User: The target is a bacterial DUF2889 domain-containing protein.

Target sequence: MVTFQRTQVVGAEFLDEHTIRFNGIQEDHIYGMEISMKVRIDDGTILQIQGHMKRYTNFVCPQAISVLPKAVGLSLREAEWDKQVMREIGRKGCEHLAEIIIECGRCLDSAILSRDLARALKENPDLRQEEFLNSRKR

Starting nanobody, numbered sequentially along the chain: QVQLQESGGGLVQAGGSLRLSCAASGTTLEIAYFGWYRQAPGKERELVAGINSIGRTNYADSVKSRFTISRDNAKNTVYLQMNSLKPEDTAVYYCAADLENSPEGLYWGQGTQVTVSS

Predicted complex (target, then binder):
């Protein structure tokens, strides 16, 4: 019998050629939290961010929502951006929200690659995925 | 319907300066982020500078120290001060805006031409 389970889910939606929205969820038996953030694809800048804490303890996540604006203007492509998120959002607010932001940020390049692959397959249905992915690595 | 109106473009000699402006109208939502983009003939549109609602800025490396972005929140207007202009700065410059709490992506102006002669 599983006595504890935690799930993190990241969804990405392209709003236009320059903008992506991430929706991130962390859910377990104690905590239920979510983040929505709009990111400028060009340089990885967080344009907007909102959070919702469905279930939490004040002990772990005091004042977590009030620190989220500090993430606006941070770039997901700068060196050590994840450490900066943990410092500004996690340790000053809520580590659970910071973890969701970090997981969303780690998905940026994969989300773009997935979109580009889908577009390439639509133009050439016989395209081999491995060939496409190898050409992008170089 | 949100409308972005650029102004301030024109012809200038290398080493000169221009100041671009972009006013947003047609919305009750606040502008979370303004950006300036540019597109030279035969090239893709590229980000030049951006500024959020509290004044935090970002710049492309090619324009750092020469260009300054600023905004006037009361007027819903963003500015781009362009100094020490070079012929490679020649492009159509576009204003872009991200509206607070909008489900949409960026909103765009129609662009203003900047031409830098040698």
């Amino acid at each position: 019998m599983v006595t504890f389970q935690r799930t993190q889910v990241v969804g990405a939606e392209f709003l236009d050629e320059h903008t992506i929205r991430f929706n991130g969820i962390q859910e377990d038996h104690i905590y239920g939290m979510e983040i929505s953030m709009k990111v400028r694809i060009d340089d990885g800048t967080i344009l907007q961010i909102q959070g919702h804490m469905k279930r939490y303890t004040n002990f772990v996540c005091p004042q977590a929502i009030s620190v989220l604006p500090k993430a606006v203007g941070l770039s997901l492509r700068e060196a050590e951006w994840d450490k900066q998120v943990m410092r500004e959002i996690g340790r000053k607010g809520c580590e659970h929200l910071a973890e969701i932001i970090i997981e969303c940020g780690r998905c940026l390049d994969s989300a773009i690659l997935s979109r580009d692959l889908a577009r390439a397959l639509k133009e050439n249905p016989d395209l081999r995925q491995e060939e496409f992915l190898n050409s992008r690595k170089r | 319907q949100v409308q972005l109106q650029e102004s301030g473009g024109g012809l200038v000699q290398a080493g000169g300066s221009l100041r671009l402006s972009c006013a947003a109208s047609g919305t009750t939502l606040e502008i979370a982020y303004f950006g300036w983009y540019r597109q030279a003939p035969g090239k893709e549109r590229e980000l030049v500078a951006g500024i959020n609602s509290i004044g935090r800025t970002n710049y492309a490396d090619s324009v750092k120290s020469r260009f300054t972005i600023s905004r006037d929140n009361a007027k819903n207007t963003v500015y781009l001060q362009m100094n020490s202009l070079k012929p490679e700065d020649t492009a159509v410059y576009y204003c872009a805006a991200d509206l607070e709490n909008s489900p949409e992506g960026l909103y765009w102006g129609q662009g203003t031409q900047v031409t830098v002669s040698s």

Model: All structures and binding outcomes discussed here are computed predictions, not measurements.

User: The first trial is E104R, in the binder's CDR3. With only that difference, would predicted binding remain the same?

Model: No, it would increase greatly, and this variant becomes the current lead. The starting design has no reliable pose, whereas this one docks with the R104 backbone hydrogen-bonded to target K38. A backbone bond doesn't explain the preference for arginine, though reversing one charge in an acidic loop may help it settle.

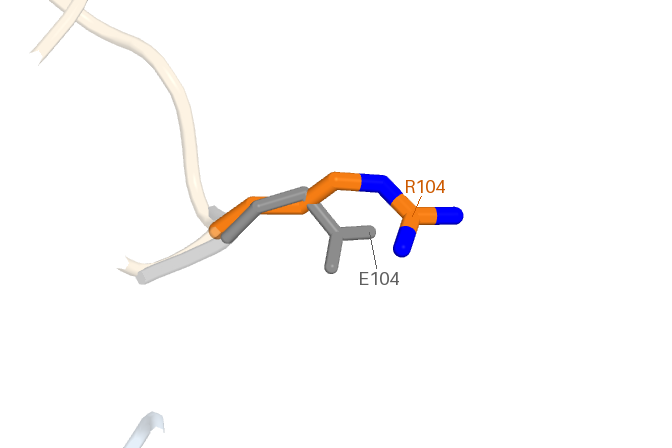
E104R, with no target residue near enough to draw; close-ups show old side chains in gray, new ones in orange and target residues in blue. Only one of the repeated predictions is pictured each time, with dashes for its possible hydrogen bonds; the text follows the consensus of the predictions, so the two can differ.

User: Is the N101T, S102Q, L106W variant predicted to strengthen or weaken binding?

Model: It is predicted to weaken it sharply, leaving no dependable pose. In the current lead, N101 hydrogen-bonds to target Q50 and, through backbone, Q48. S102 makes a backbone bond to target K38, and L106 makes one to target D16 while resting against T19. Any of these CDR3 changes could be responsible.

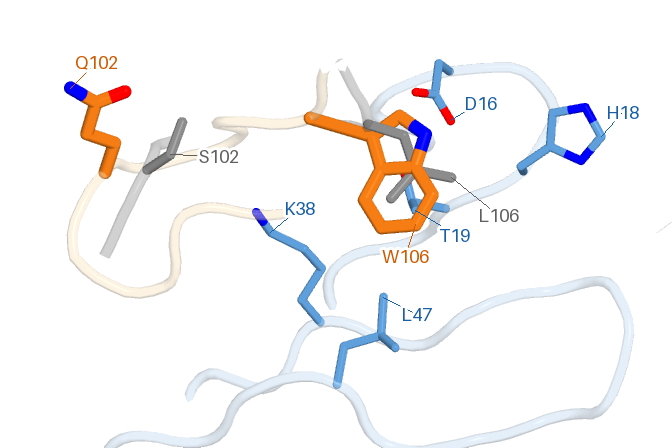
L106W and S102Q overlaid on the earlier pose, near target D16, T19 and K38.

User: Does N101S alone weaken or strengthen binding in the model?

Model: It weakens it greatly. N101 bonds to target Q48 and Q50, but with serine no convincing complex forms. Serine is polar too, so the likely problem is reach: it is shorter and lacks the amide that can pair with a glutamine.

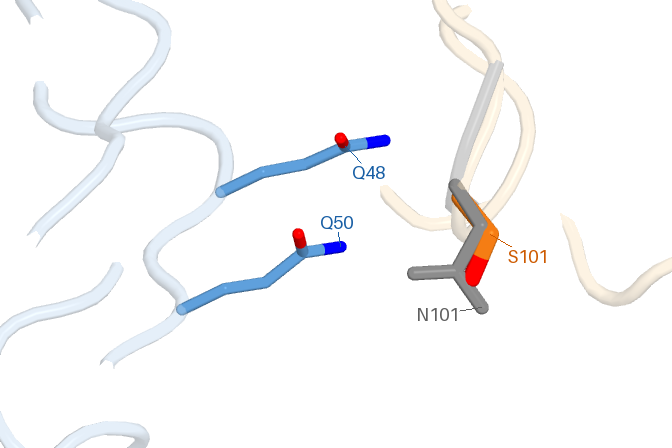
N101S beside target Q48 and Q50.

User: Do D98Q and N101H make this a weaker predicted binder?

Model: Yes, far weaker, with no trustworthy pose. D98, in CDR3, forms a salt bridge with target K38, lies against L47 and hydrogen-bonds to Q48. Glutamine removes its charge, while histidine changes the shape of the side chain facing target Q50. Either could account for the loss.

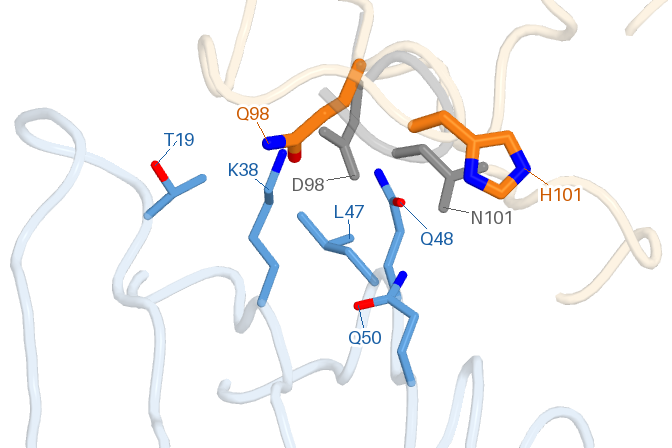
D98Q and N101H overlaid on the earlier pose, near target K38, L47, Q48 and Q50.

User: If we make Y33M, N101L and S102Y, do we lose predicted affinity?

Model: Yes, it falls steeply and the pose becomes uncertain. Y33, in CDR1, lies against target R40 and L47, and methionine lacks its flat ring. Leucine at 101 cannot make a side-chain bond to target Q50, and tyrosine adds bulk where S102 approaches target K38. Their effects can't be separated.

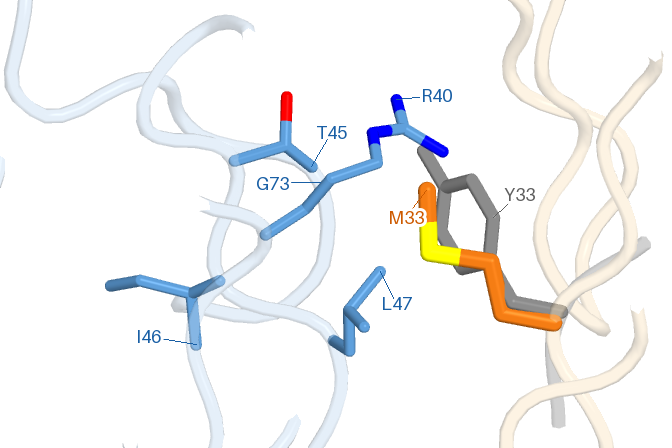
Y33M overlaid on the earlier pose, near target R40, T45 and L47.

User: Say whether Y33G with S102L raises predicted binding.

Model: It doesn't; it lowers it severely, and no clear docking remains. Glycine removes the ring that covers target R40 and L47, and leucine may crowd the backbone bond between S102 and target K38. Position 101 is untouched, so its asparagine alone cannot hold the complex together.

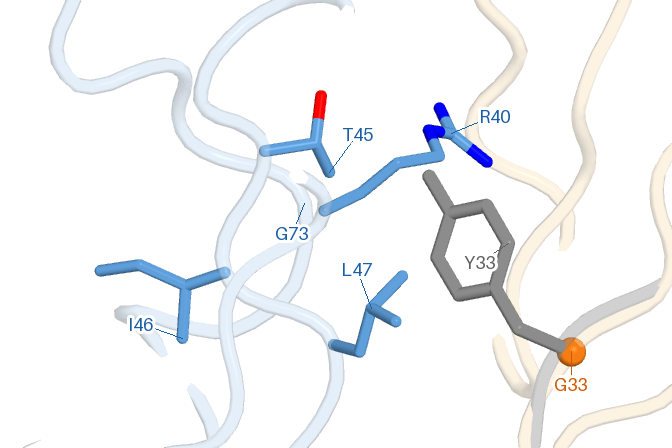
Y33G overlaid on the earlier pose, near target R40, T45 and L47.

User: If P103T, G105F and L106E were the only differences from the current lead, would predicted binding stay the same?

Model: No, it would drop a long way, with no settled pose. P103 makes a backbone bond to target R21, G105 grazes target L15, D16 and T19, and L106 contacts target D16 and T19. Phenylalanine may not fit where glycine sits, and glutamate could bring a negative charge near target D16, but neither idea is tested alone.

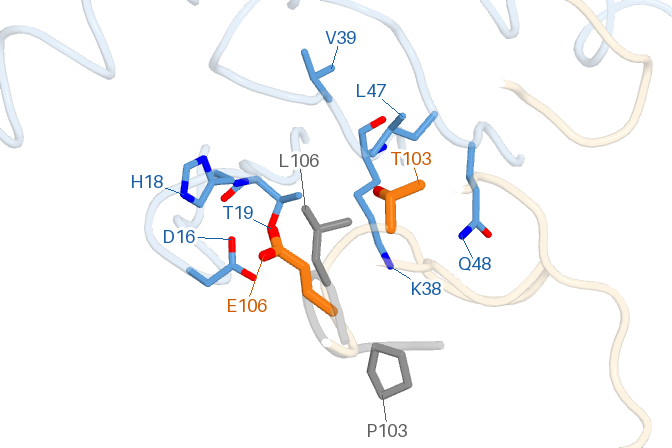
L106E and P103T overlaid on the earlier pose, near target D16, T19 and K38.

User: Is the Y33P, N52F, S102T variant expected to bind more strongly or more weakly?

Model: Much more weakly; the model cannot place it with confidence. Proline removes the aromatic contact with target R40 and L47 and constrains the backbone. N52, in CDR2, only brushes target V72 and G73, and threonine adds a branch beside the bond to target K38. No single culprit can be identified.

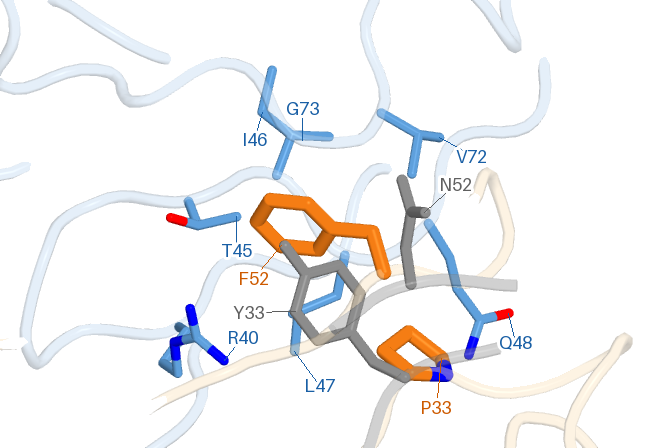
N52F and Y33P overlaid on the earlier pose, near target R40, L47, V72 and G73.

User: Does L106V weaken or strengthen modelled binding?

Model: It weakens it markedly. L106 sits against target T19 and makes a backbone bond to D16, while the valine variant has no reliable pose. Both residues are hydrophobic, so shape probably matters: valine is shorter and branches right beside the backbone.

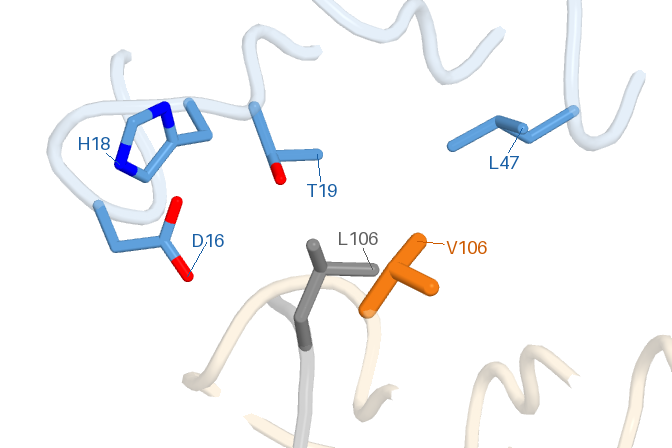
L106V beside target D16, H18, T19 and L47.

User: Do I54V, N58R and L99I make this a weaker binder in the predictions?

Model: No, a stronger one, and all three carry forward into the current lead. In CDR2, N58 only skims target R40, D43 and T45. R58 hydrogen-bonds to target T45 and the G73 backbone, meets S75 and forms a salt bridge with E78. V54 lightly touches target P69 and K70, where I54 had no steady contact, and I99 keeps the backbone bond to target Q48.

Binder Y33 also shifts from target R40 toward V72 and G73, and framework Y37 moves from target H18 to R40. Arginine's long reach is a plausible source of the gain, though it isn't isolated.

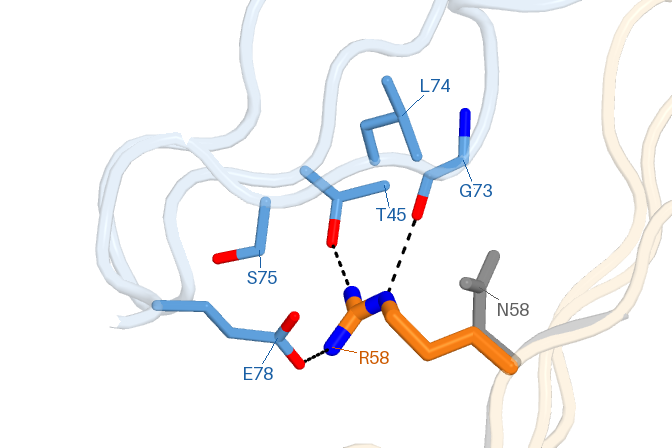
N58R, with the old binder overlaid on the new pose, near target T45, G73, S75 and E78.

User: If we make R56E and P103D, do we lose predicted affinity?

Model: No, we gain it, and both join the current lead. P103 is by now only just touching target L15 and R21, whereas D103 forms a salt bridge with R21. The CDR2 change is a trade: R56 pairs with target E88 but sits near the like-charged K92, while E56 lies against target K70 but near the like-charged E88.

Binder S102 also gains a hydrogen bond to target K38, and R58 loses its bond to target T45 but picks up L74. The new salt bridge may drive the improvement, but the substitutions aren't tested separately.

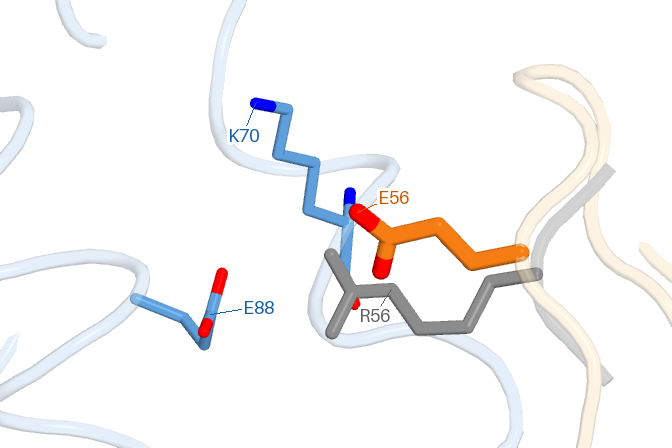
R56E beside target K70 and E88.

User: Say whether Y33T, D103P and R104G together raise predicted binding.

Model: They don't; they lower it drastically, leaving no credible pose. Threonine is probably too small to replace Y33 across target T45, L47, V72 and G73. Proline gives up the salt bridge to target R21, and glycine may loosen the backbone that bonds to target K38. Earlier leads dock with P103, so the other changes are likelier suspects.

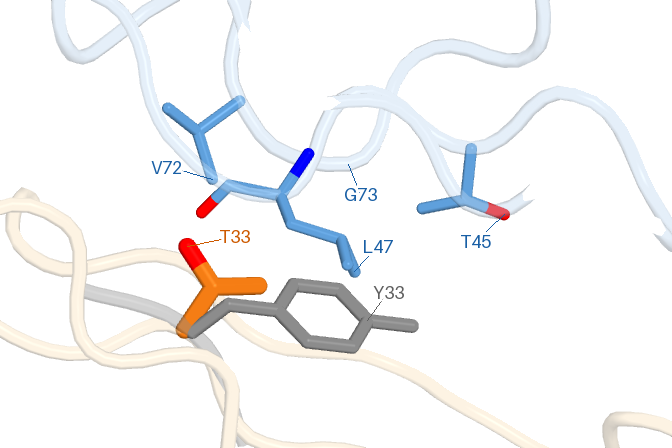
Y33T overlaid on the earlier pose, near target T45, L47, V72 and G73.

User: With S53F, I99M and L106F as the only differences, would computed binding remain the same?

Model: No, it would decrease greatly, with no secure docking. In the current lead, S53 in CDR2 grazes target P69, I99 makes a backbone bond to target Q48, and L106 now nestles against target R40 and L47. Either new ring could crowd the interface, but the contacts don't single out a cause.

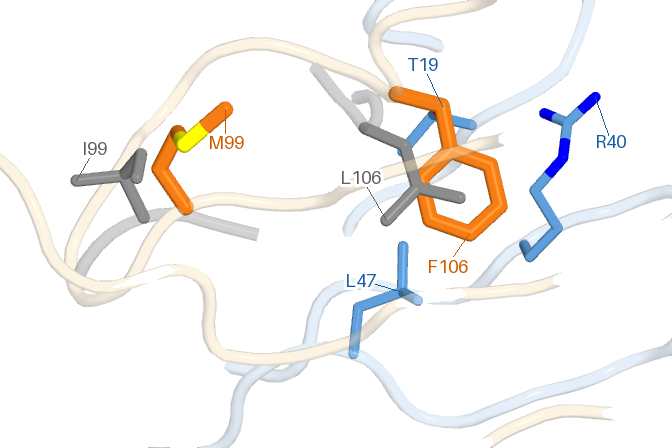
L106F and I99M, with target T19, R40 and L47.

User: Is the R58G, E100Y, D103I variant predicted to strengthen or weaken binding?

Model: It is predicted to weaken it greatly, and the pose is lost. Glycine strips away the side chain that lies along target G73 and L74 and bonds to the G73 backbone. Isoleucine cannot form a salt bridge with target R21. E100 hardly touches target Q48, so the other two losses offer the more obvious explanation.

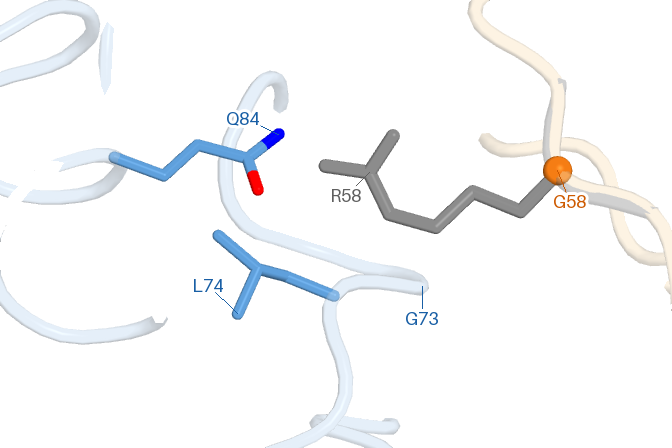
R58G overlaid on the earlier pose, near target G73, L74 and Q84.

User: Do A32N, Y33F and T57A weaken or strengthen predicted binding?

Model: They strengthen it, and all three enter the current lead. F33 covers the same target T45, L47, V72 and G73 as tyrosine, suggesting that this largely nonpolar patch needs the ring but not the hydroxyl. N32 adds a faint contact with target Q48 to those with L47 and V72, and position 57 has no steady contact either way.

Elsewhere, binder Y37 gains a hydrogen bond to target D43, and R58 switches from the target's G73 backbone to those of K70 and V72. Binder D98 and S102 each lose a hydrogen bond, to target Q48 and K38 respectively. The gain may come from this resettling and can't be credited to one substitution.

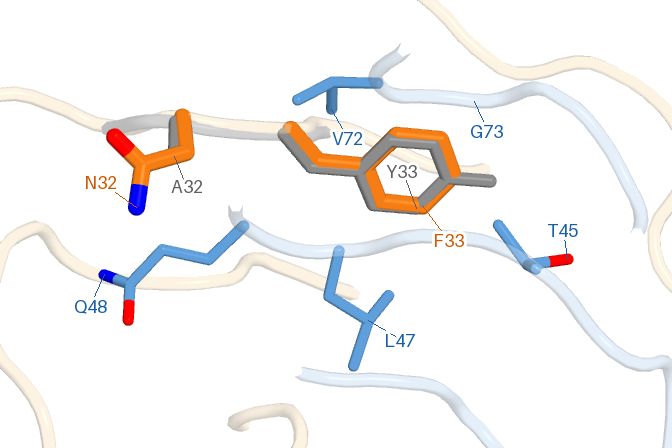
Y33F and A32N beside target T45, L47, Q48, V72 and G73.

User: Does D98F make this a weaker predicted binder?

Model: Yes, much weaker, with no reliable pose. D98 forms a salt bridge with target K38 and lies against L47. A phenyl ring might suit the leucine, but it offers the lysine no countercharge and adds bulk.

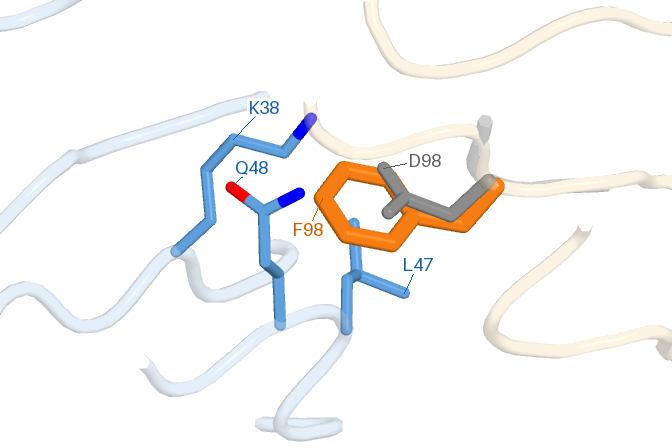
D98F overlaid on the earlier pose, near target K38, L47 and Q48.

User: If we make D98Q alone, do we lose affinity in the model?

Model: Yes, it falls sharply, and again the docking is uncertain. Glutamine can hydrogen-bond, but it is neutral and longer than aspartate. Together with D98F, this suggests that target K38 needs a compact, negatively charged partner here.

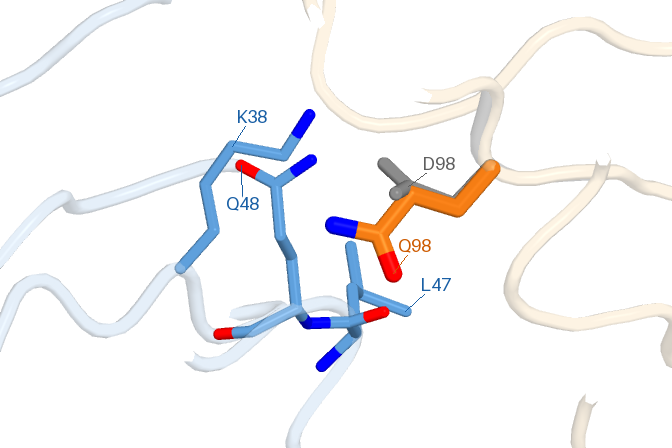
D98Q overlaid on the earlier pose, near target K38, L47 and Q48.

User: Say whether E56A with I99F raises predicted binding.

Model: It doesn't; binding is about flat, so the current lead stays. E56 now forms a salt bridge with target K70 but remains near the like-charged E88. Alanine drops both interactions, which may roughly cancel. I99 only grazes target K38 and Q48, and F99 just brushes Q48, so there seems to be room for a ring.

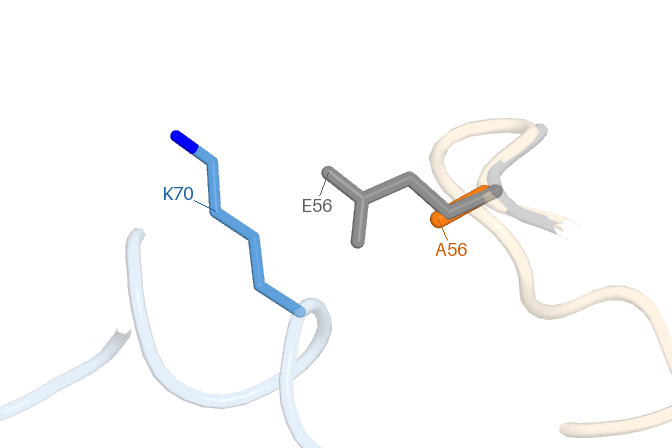
E56A beside target K70.

User: Which design is best overall, and what does this target want from a binder?

Model: The best carries A32N, Y33F, I54V, R56E, T57A, N58R, L99I, P103D and E104R. It is predicted to bind far better than the start, with a confidently modelled interface.

Final sequence: QVQLQESGGGLVQAGGSLRLSCAASGTTLEINFFGWYRQAPGKERELVAGINSVGEARYADSVKSRFTISRDNAKNTVYLQMNSLKPEDTAVYYCAADIENSDRGLYWGQGTQVTVSS

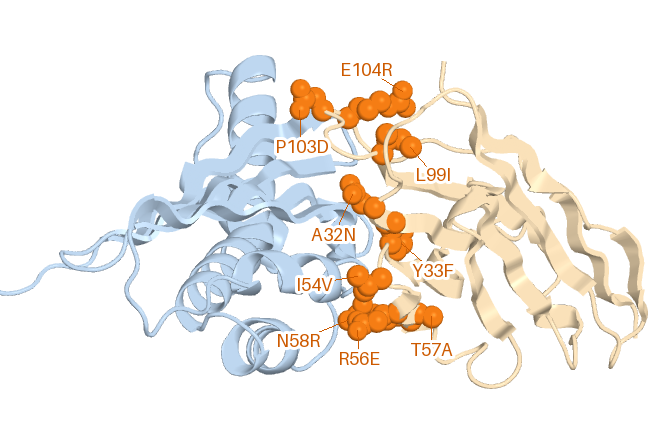
The whole final complex, with the target in pale blue, the binder in pale orange and side chains that differ from the start as orange spheres.

The predictions favor a CDR3 that meets the target's strands with well-placed charges and hydrogen bonds. Single substitutions give the firmest support to aspartate at 98 for target K38, asparagine at 101 for target Q50, arginine over glutamate at 104, and leucine at 106, which ends up against target R40 and L47. Binder S102, R104 and G105 add backbone bonds to target R21, K38 and D16.

With less direct evidence, they favor aspartate at 103 for target R21, an aromatic ring at 33 over target T45, L47, V72 and G73, and arginine at 58 reaching the target backbone at K70 and V72. Binder N52 bonds to the target backbone nearby, while framework Y37 and W108 flank target R40.

Positions 56 and 99 appear more forgiving. The predictions argue against neutralizing D98 or shortening N101 or L106 and, more tentatively, against removing the ring at 33 or adding bulk at 102 and 105.